Client: My target is a bacterial DUF4102 domain-containing protein: MPLSDTSIRNAKSPEKPIKLADGGGLYLLLKPNGAKWWRLDYRFAGKRKTLSMGVYPEVGLKAARDKRDEAKRLLTDGIDPGENRKIQKAARTERAENRLHIYWIS

The starting binder is a nanobody, numbered sequentially like the target: QVQLVESGGGLVQAGDSLRLACAASGITISDYDMGWFRQAPGKEREYIARITSIGGRPYYADSVKGRYTISRDNAKNTAYLQMNSLKPEDTANYYCAARRLVYRGGRTSVIDYWGQGTQVTVSS

Predicted structure:
């Protein structure tokens, strides 16, 4: 059953971590300490993978769903969203910013 | 489904200010450079400004430098364009765009999305 803002706010801290599914591989991981982490389970090249999608409430339900939907669009295009994020983080270089700047001014 | 929806346009007088907003859905703008273009009747679309995804660094076209301020609020998934000291020459349809680099098998490409535009009309 998909999540709602009400169900997330009313969720009590469990004794062990539990997953509250929203669908399409997206779930909220409820930790015993009260932390609520968004995660996406997906498959790429035959392997199961998990991608962190942020922390509730900083990332709300709508934002988490948008992140899931974008990840699925990347998967449809043959792009591993987890690997792409890792490469983007590492590629915080002047060259990457210059390449995108050219697209803006052309 | 990705949507960029511009708002805040309208009819104002020369010297007035306006603030445009670009609300995104289907993407989270924290991964995107956000930017603005405008198009006056009979003219080509003109680049105005962009703000980087990481670091939030703004860049402006010379035509608007000093009068316009671009910003982003990733928590609201919204980019903004503050337009001050408006002139009749600023009359145009204003478009929001979101762009990012993606890596596909070692190659780089650009994903980009566009809004439908919001009209700004500056009367003398």
């Amino acid at each position: 059953m998909p999540l709602s803002d009400t169900s997330i706010r009313n969720a009590k801290s469990p004794e062990k971590p539990i997953k509250l599914a929203d669908g399409g591989g997206l779930y909220l991981l409820l930790k015993p300490n009260g932390a609520k982490w968004w995660r996406l389970d997906y498959r790429f090249a035959g392997k199961r993978k998990t991608l962190s999608m942020g922390v509730y409430p900083e990332v709300g339900l709508k934002a988490a769903r948008d992140k899931r939907d974008e990840a699925k669009r990347l998967l449809t295009d043959g792009i591993d969203p987890g690997e792409n994020r890792k490469i983007q983080k590492a590629a915080r270089t002047e060259r990457a910013e210059n390449r995108l700047h050219i697209y803006w001014i052309s | 489904q990705v949507q960029l929806v511009e708002s805040g346009g309208g009819l104002v007088q020369a010297g007035d200010s306006l603030r445009l907003a670009c609300a995104a859905s289907g993407i989270t703008i924290s991964d995107y450079d956000m930017g603005w273009f405008r198009q006056a009747p009979g003219k080509e679309r003109e680049y105005i400004a962009r703000i980087t995804s990481i670091g939030g660094r703004p860049y402006y076209a010379d035509s608007v430098k000093g009068r316009y301020t671009i910003s982003r609020d990733n928590a609201k998934n919204t980019a903004y364009l503050q337009m001050n000291s408006l002139k009749p020459e600023d009359t145009a349809n204003y478009y929001c765009a979101a762009r990012r680099l993606v890596y596909r098998g070692g190659r780089t490409s650009v994903i980009d999305y566009w809004g439908q535009g919001t009209q700004v009309t500056v009367s003398s």

Consultant: All structures and binding outcomes here are computed predictions, not assay measurements.

Client: Does Ile27Leu in the binder leave predicted binding unchanged?

Consultant: Yes, about unchanged. In CDR1, Ile27 rests against the target's Glu70, while leucine only grazes target Asp66, Glu70 and Arg73. That snugger contact seems to matter little. The starting design remains the running best.

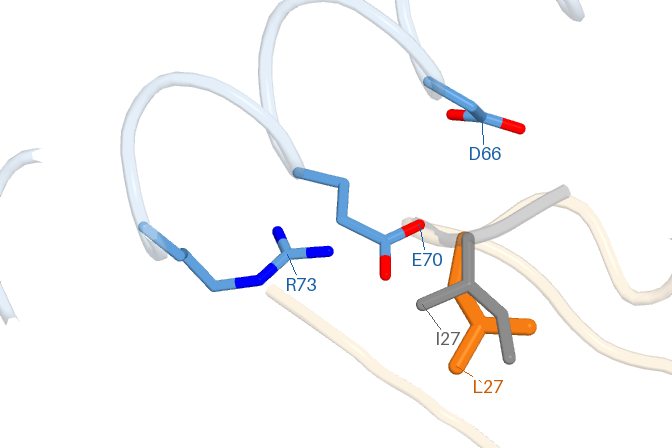
Ile27Leu beside target Asp66, Glu70 and Arg73, with the old side chain gray, the new one orange and target residues blue. Here and below, any dashes link polar atoms that lie close in one sampled model; the text counts only contacts that most of the models share.

Client: If Arg99Met were the only difference from the running best, would binding remain the same?

Consultant: Yes, it is predicted to stay about the same. The binder's Arg99, in CDR3, lies against target Tyr103 and Trp104 and hydrogen-bonds to the former's backbone. Methionine keeps the packing without that bond, and binder Thr108 gains a backbone hydrogen bond to the target's Arg99. A long, neutral side chain apparently suffices here, but the replacement is not kept.

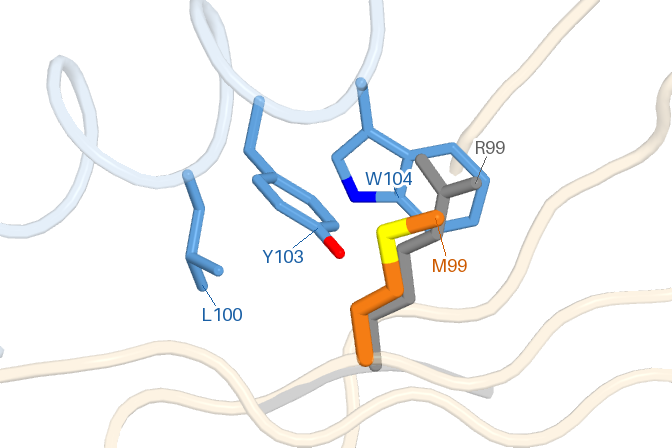
Arg99Met with target Leu100, Tyr103 and Trp104.

Client: Does Gly26Lys/Thr28Ser/Tyr103Val leave the binder's affinity intact?

Consultant: Predicted affinity actually increases, making this the running best. Binder Lys26 keeps the backbone hydrogen bond to target Arg73, and Ser28 still meets target Lys67. In CDR3, Val103 retains tyrosine's contact with target Ile87 but gives up those with Asn84 and Gln88.

Binder Ser30 now hydrogen-bonds to target Lys67, while binder Asp31 forms a salt bridge with that lysine and a backbone hydrogen bond to target Gln88. These gains may outweigh some contacts lost at target Arg99 and Leu100, though no single replacement can take the credit.

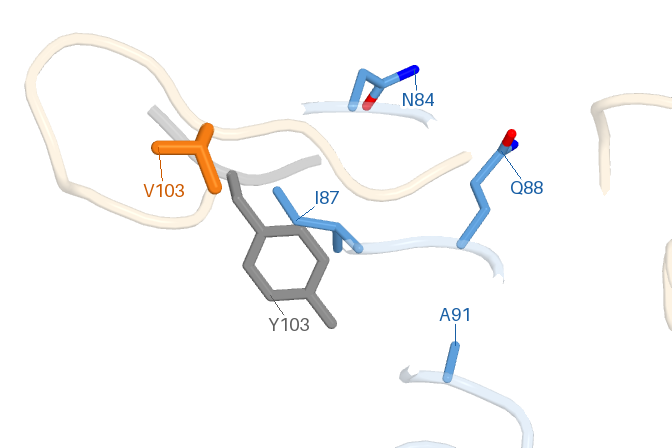
Tyr103Val with target Asn84, Ile87, Gln88 and Ala91.

Client: Is the Lys26Gly/Arg99Gln variant worse at binding than the running best?

Consultant: Yes, it is predicted to be far worse, with no reliable placement on the target. Binder Lys26 bonds to target Arg73 through its backbone, as glycine does in the starting design. Suspicion therefore leans toward the shorter, polar glutamine, which may cover target Trp104 less well than arginine, but the replacements are not separated.

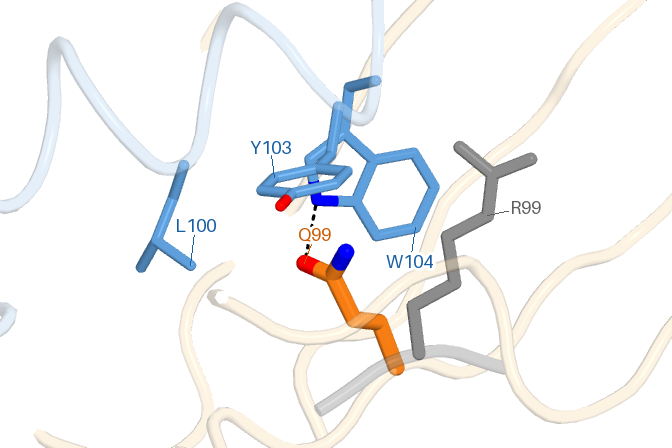
Arg99Gln with target Leu100, Tyr103 and Trp104.

Client: Does Tyr32Phe/Val103Glu/Tyr113Arg make this a better binder?

Consultant: No, a much worse one by prediction, and its position is uncertain. Phenylalanine lacks the hydroxyl with which binder Tyr32 can hydrogen-bond to target Glu70. Glutamate puts a charge where binder Val103 meets the nonpolar target Ile87. Either could hurt, while binder Tyr113 has no consistent contact to lose.

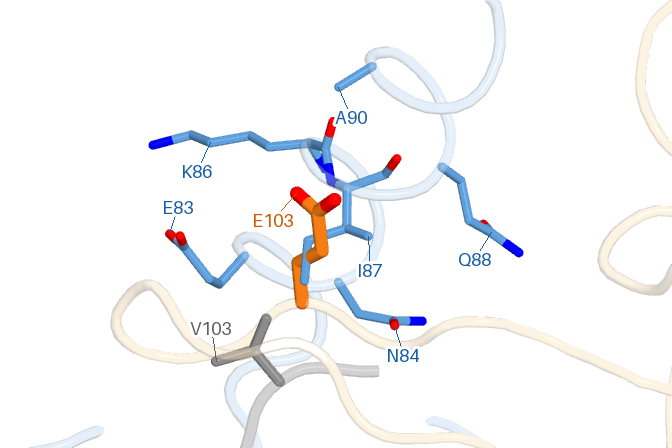
Val103Glu, laid onto the earlier design's pose, near target Glu83, Lys86 and Ile87.

Client: Should I expect Asp31Glu/Arg57Phe/Val103Ser to boost binding?

Consultant: No, expect a steep decline, with no dependable bound structure. Binder Asp31 pairs with target Lys67 but also sits near the like-charged Glu70, so a longer acid might upset the balance. Phenylalanine cannot make the salt bridge from binder Arg57, in CDR2, to target Glu97, and serine offers target Ile87 less nonpolar surface than valine. Any of these could contribute.

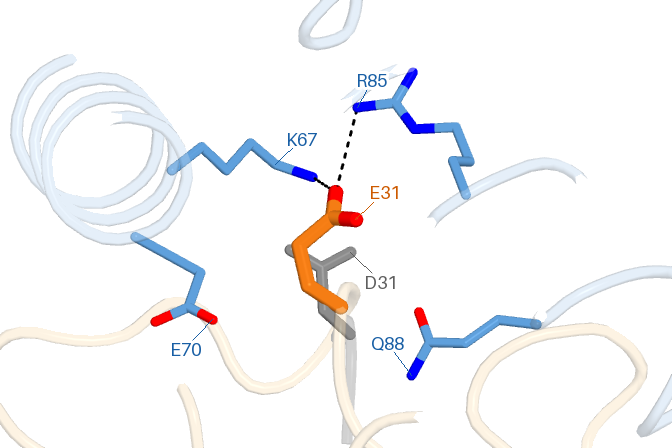
Asp31Glu with target Lys67, Glu70, Arg85 and Gln88.

Client: Does Arg57Gly/Arg99His/Arg104Glu leave binding unchanged?

Consultant: No, predicted binding falls sharply and no trustworthy complex emerges. In the running best, binder Arg57 pairs with target Glu97, binder Arg99 leans on target Trp104, and binder Arg104 contacts target Ile79 and the backbone of Asp77. Removing these arginines, and putting an acid near Asp77, plausibly suits this acidic surface poorly. Their individual shares are unknown.

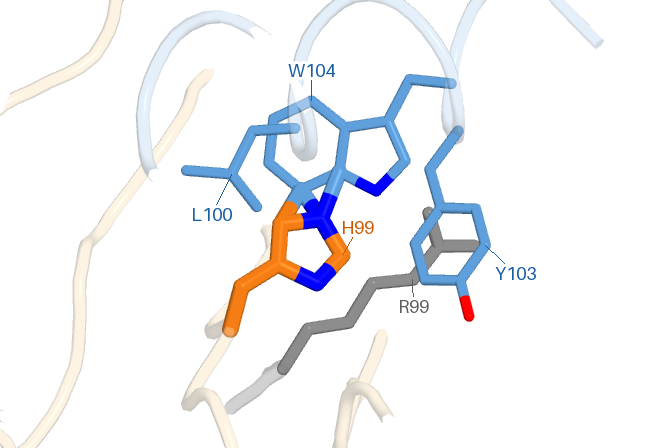
Arg99His with target Leu100, Tyr103 and Trp104.

Client: If Arg100His were the only difference, would binding remain the same?

Consultant: No, it is predicted to decrease greatly, leaving the binder without a settled position. Binder Arg100, in CDR3, forms a salt bridge with target Glu70. Histidine is shorter and mostly uncharged, so it probably cannot maintain that pairing.

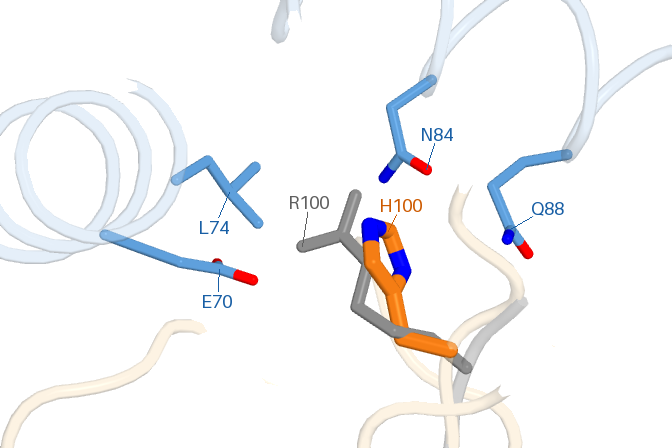
Arg100His with target Glu70, Leu74, Asn84 and Gln88.

Client: Does Val102Glu leave affinity intact?

Consultant: No, predicted affinity drops heavily, and the binding arrangement is unresolved. Binder Val102, in CDR3, nestles against target Ile79 and Asn84. Glutamate would bring a charge against the isoleucine, likely sacrificing water contacts without finding a partner.

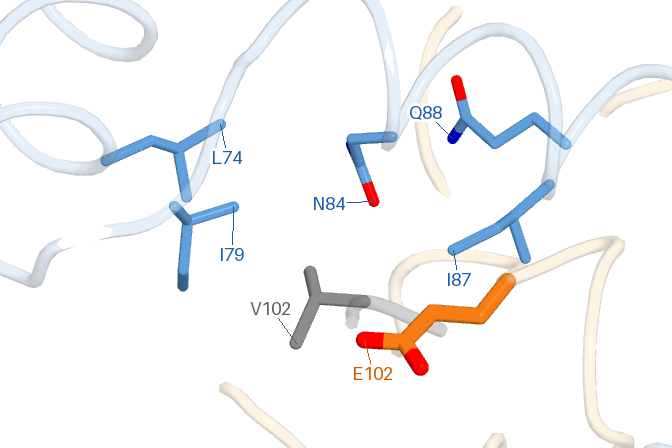
Val102Glu, laid onto the earlier design's pose, near target Leu74, Ile79, Asn84 and Ile87.

Client: Is the Gly35Val variant worse at binding than the running best?

Consultant: Yes, far worse in the prediction, with no convincing fit. Binder Gly35 only brushes target Trp104, but binder Phe37, Tyr47 and Ala97 surround that ring in the starting design. Having no side chain may be what leaves room for the tryptophan. Valine could crowd it or disturb the nanobody's own packing.

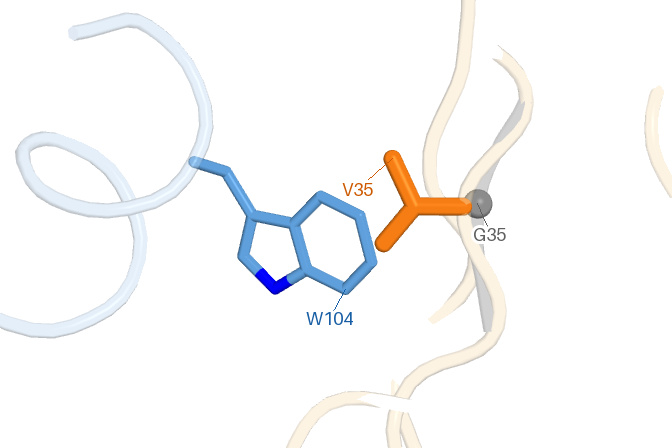
Gly35Val, laid onto the earlier design's pose, beside target Trp104.

Client: Does Arg100Asn make this a better binder?

Consultant: No, it is predicted to be much worse, and cannot be placed reliably. Asparagine can hydrogen-bond, but lacks the reach and charge behind binder Arg100's salt bridge to target Glu70. Together with the histidine variant, this suggests that polarity alone is not enough.

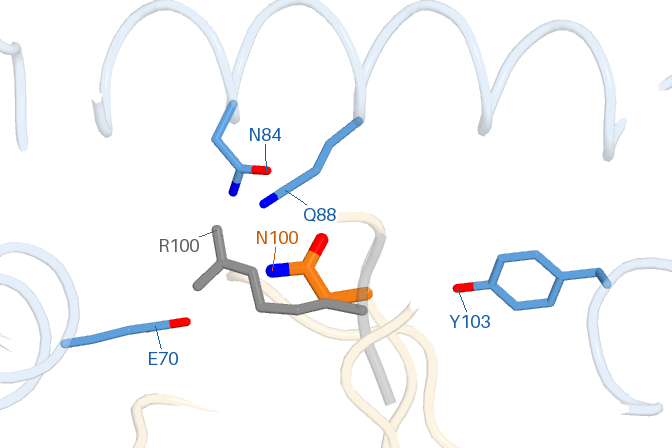
Arg100Asn with target Glu70, Asn84, Gln88 and Tyr103.

Client: Should I expect Thr108Leu to boost binding?

Consultant: Yes, a boost is predicted, and this becomes the running best. Binder Thr108, in CDR3, lies against target Arg99, whereas leucine reaches target Ile87. Covering that hydrophobic side chain probably explains the gain, despite the loss of binder Asp31's backbone hydrogen bond to target Gln88.

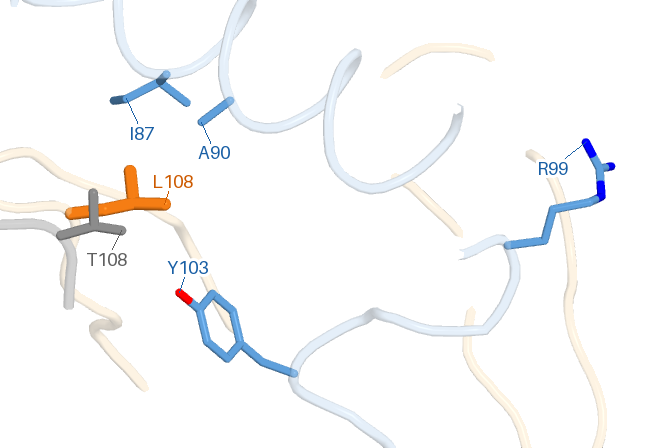
Thr108Leu with target Ile87, Ala90, Arg99 and Tyr103.

Client: Does Met34Thr/Ala98Arg/Val102Tyr leave binding unchanged?

Consultant: No, predicted binding goes down steeply, with no credible docked structure. Binder Met34 and Ala98 make only glancing contact with target Trp104, so replacing them may instead disturb the support beneath the binder's loops. Tyrosine may also be too bulky where binder Val102 meets target Ile79. This variant cannot distinguish those explanations.

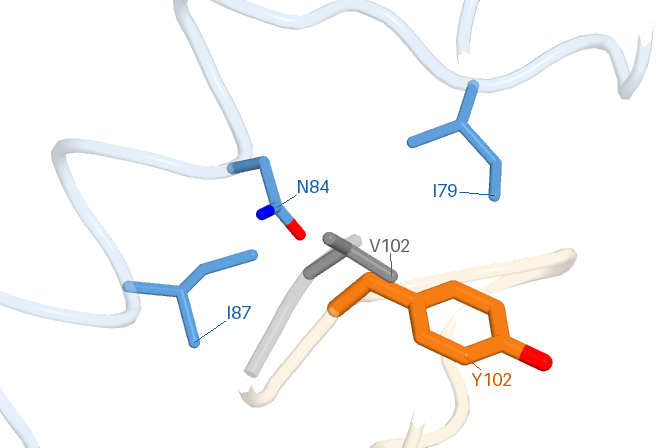
Val102Tyr with target Ile79, Asn84 and Ile87.

Client: If Ser28Thr/Arg99Met were the only difference from the running best, would binding remain the same?

Consultant: No, it is predicted to decrease. Binder Thr28 keeps serine's contact with target Lys67 and adds a backbone hydrogen bond to Glu70. Binder Met99 trades arginine's hydrogen bond to target Tyr103 for packing against it, and stays on Trp104. Despite gains elsewhere, binder Ser30 loses its hydrogen bond to target Lys67. Since methionine alone is neutral in the starting design, threonine is a plausible but unproven cause.

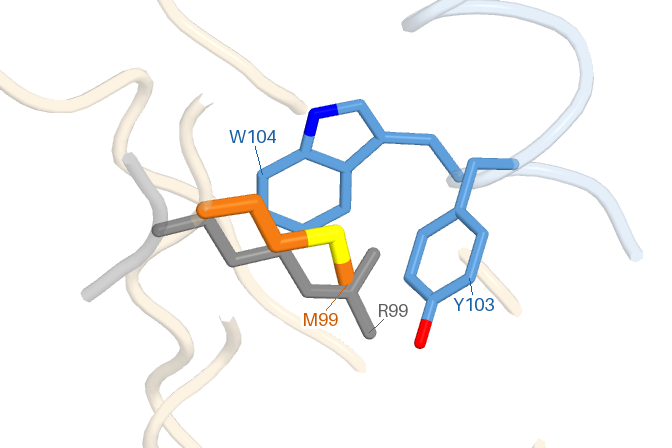
Arg99Met with target Tyr103 and Trp104.

Client: Does Tyr32His/Arg99Met leave affinity intact?

Consultant: Predicted affinity actually rises, and this is now the running best. Binder His32 preserves tyrosine's hydrogen bond to target Glu70 with less packing, while binder Met99 lies against target Tyr103 and Trp104. Binder Lys26 gains a salt bridge to target Asp69 and a backbone hydrogen bond to Asp66, and binder Ile27 settles against target Glu70. The smaller histidine may let CDR1 seat better, although its effect is not isolated from methionine's.

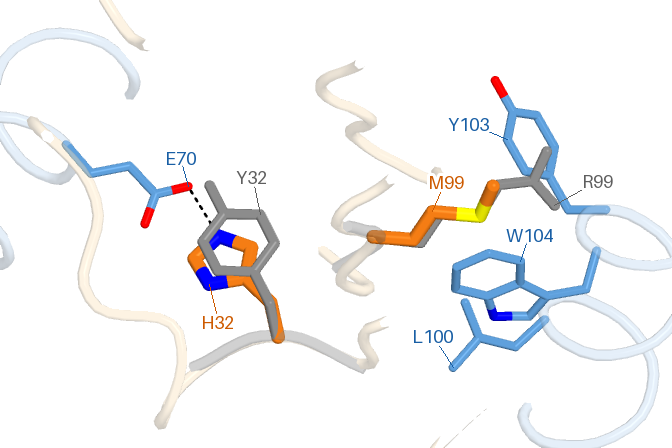
Tyr32His/Arg99Met with target Glu70, Leu100, Tyr103 and Trp104.

Client: Is the Gly56Asn/Met99Arg/Ser109Thr variant worse at binding than the running best?

Consultant: Yes, it is predicted to be far worse. Binder Arg99 regains its hydrogen bond to target Tyr103's backbone but loses methionine's packing against that residue. Binder Asp33 also loses contact with target Trp104, and binder Leu101 with target Arg99 and Leu100. That loosening may be costly, yet arginine is tolerated in earlier designs. Binder positions 56 and 109 have little or no target contact before or after, so the cause remains unclear.

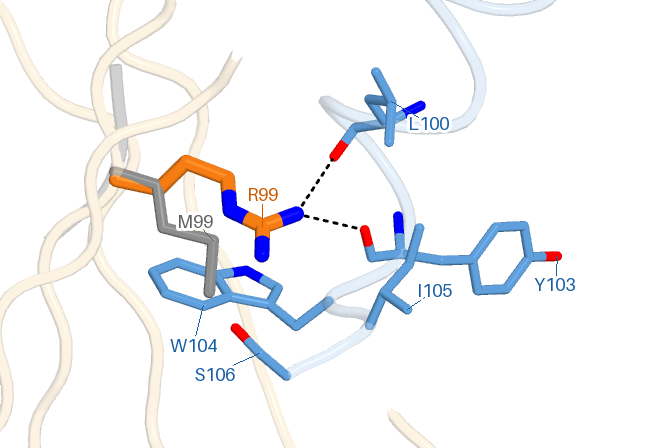
Met99Arg with target Leu100, Tyr103, Trp104 and Ile105.

Client: Does His32Tyr/Ala97Asp/Ile111Lys make this a better binder?

Consultant: No, a far worse one is predicted, and the binder shifts on the target. Binder Tyr32 still hydrogen-bonds to target Glu70. Binder Lys111 forms a salt bridge with target Asp77, where isoleucine only skims Leu74 and Ile79. However, binder Asp97 hardly meets target Trp104, which alanine sits against, and binder Lys26 loses its bonds to target Asp66 and Asp69. A charge beside the tryptophan is a reasonable suspect, though not tested alone.

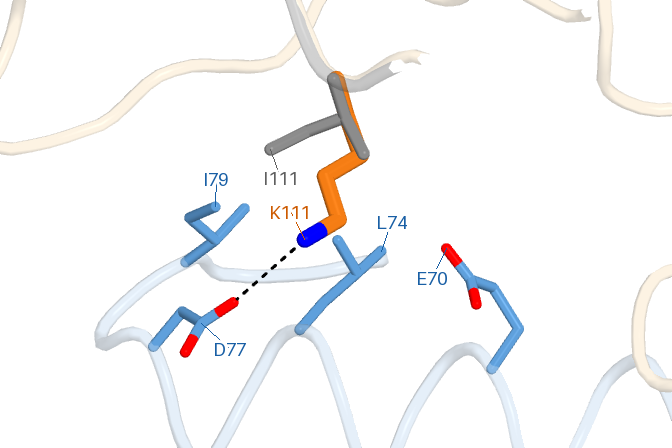
Ile111Lys with target Glu70, Leu74, Asp77 and Ile79.

Client: Which design is best overall?

Consultant: The one carrying Gly26Lys/Thr28Ser/Tyr32His/Arg99Met/Tyr103Val/Thr108Leu. It is predicted to bind far better than the start, with moderate confidence in its interface.

Its sequence is: QVQLVESGGGLVQAGDSLRLACAASKISISDHDMGWFRQAPGKEREYIARITSIGGRPYYADSVKGRYTISRDNAKNTAYLQMNSLKPEDTANYYCAAMRLVVRGGRLSVIDYWGQGTQVTVSS

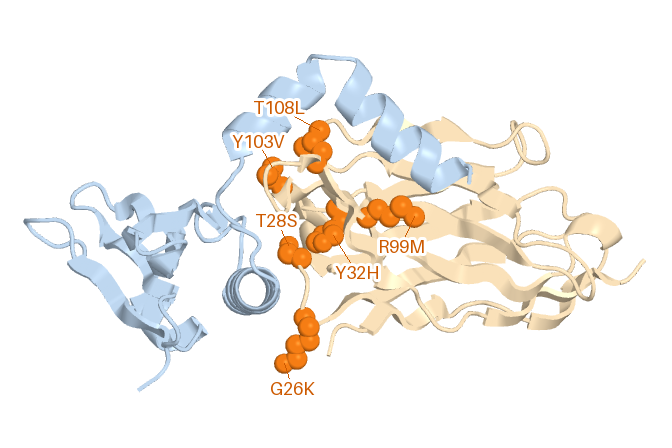
The whole final complex, with the target pale blue, the binder pale orange and side chains that differ from the start as orange spheres.

Client: What does this target want from a binder?

Consultant: The predictions favor a close, largely nonpolar fit around target Leu100, Tyr103 and Trp104. Binder Phe37, Tyr47, Ala97, Met99 and Leu101 help supply it, with Gly35 apparently leaving room. They also favor modest aliphatic side chains at binder positions 102, 103 and 108, against target Ile79 and Ile87. Leucine at 108 is the one gain traced to a single replacement.

Along the target's charged helix, they favor complementary partners: binder Arg100 and a hydrogen-bond donor at 32 for target Glu70, binder Ser30 and Asp31 for target Lys67, and binder Lys26 for target Asp69.

The clearest things to avoid in the binder are shorter, neutral replacements for Arg100, an acid at 102 and added bulk at 35. Acids at 97, 103 and 104 also look unfavorable, though that evidence comes only from combined replacements.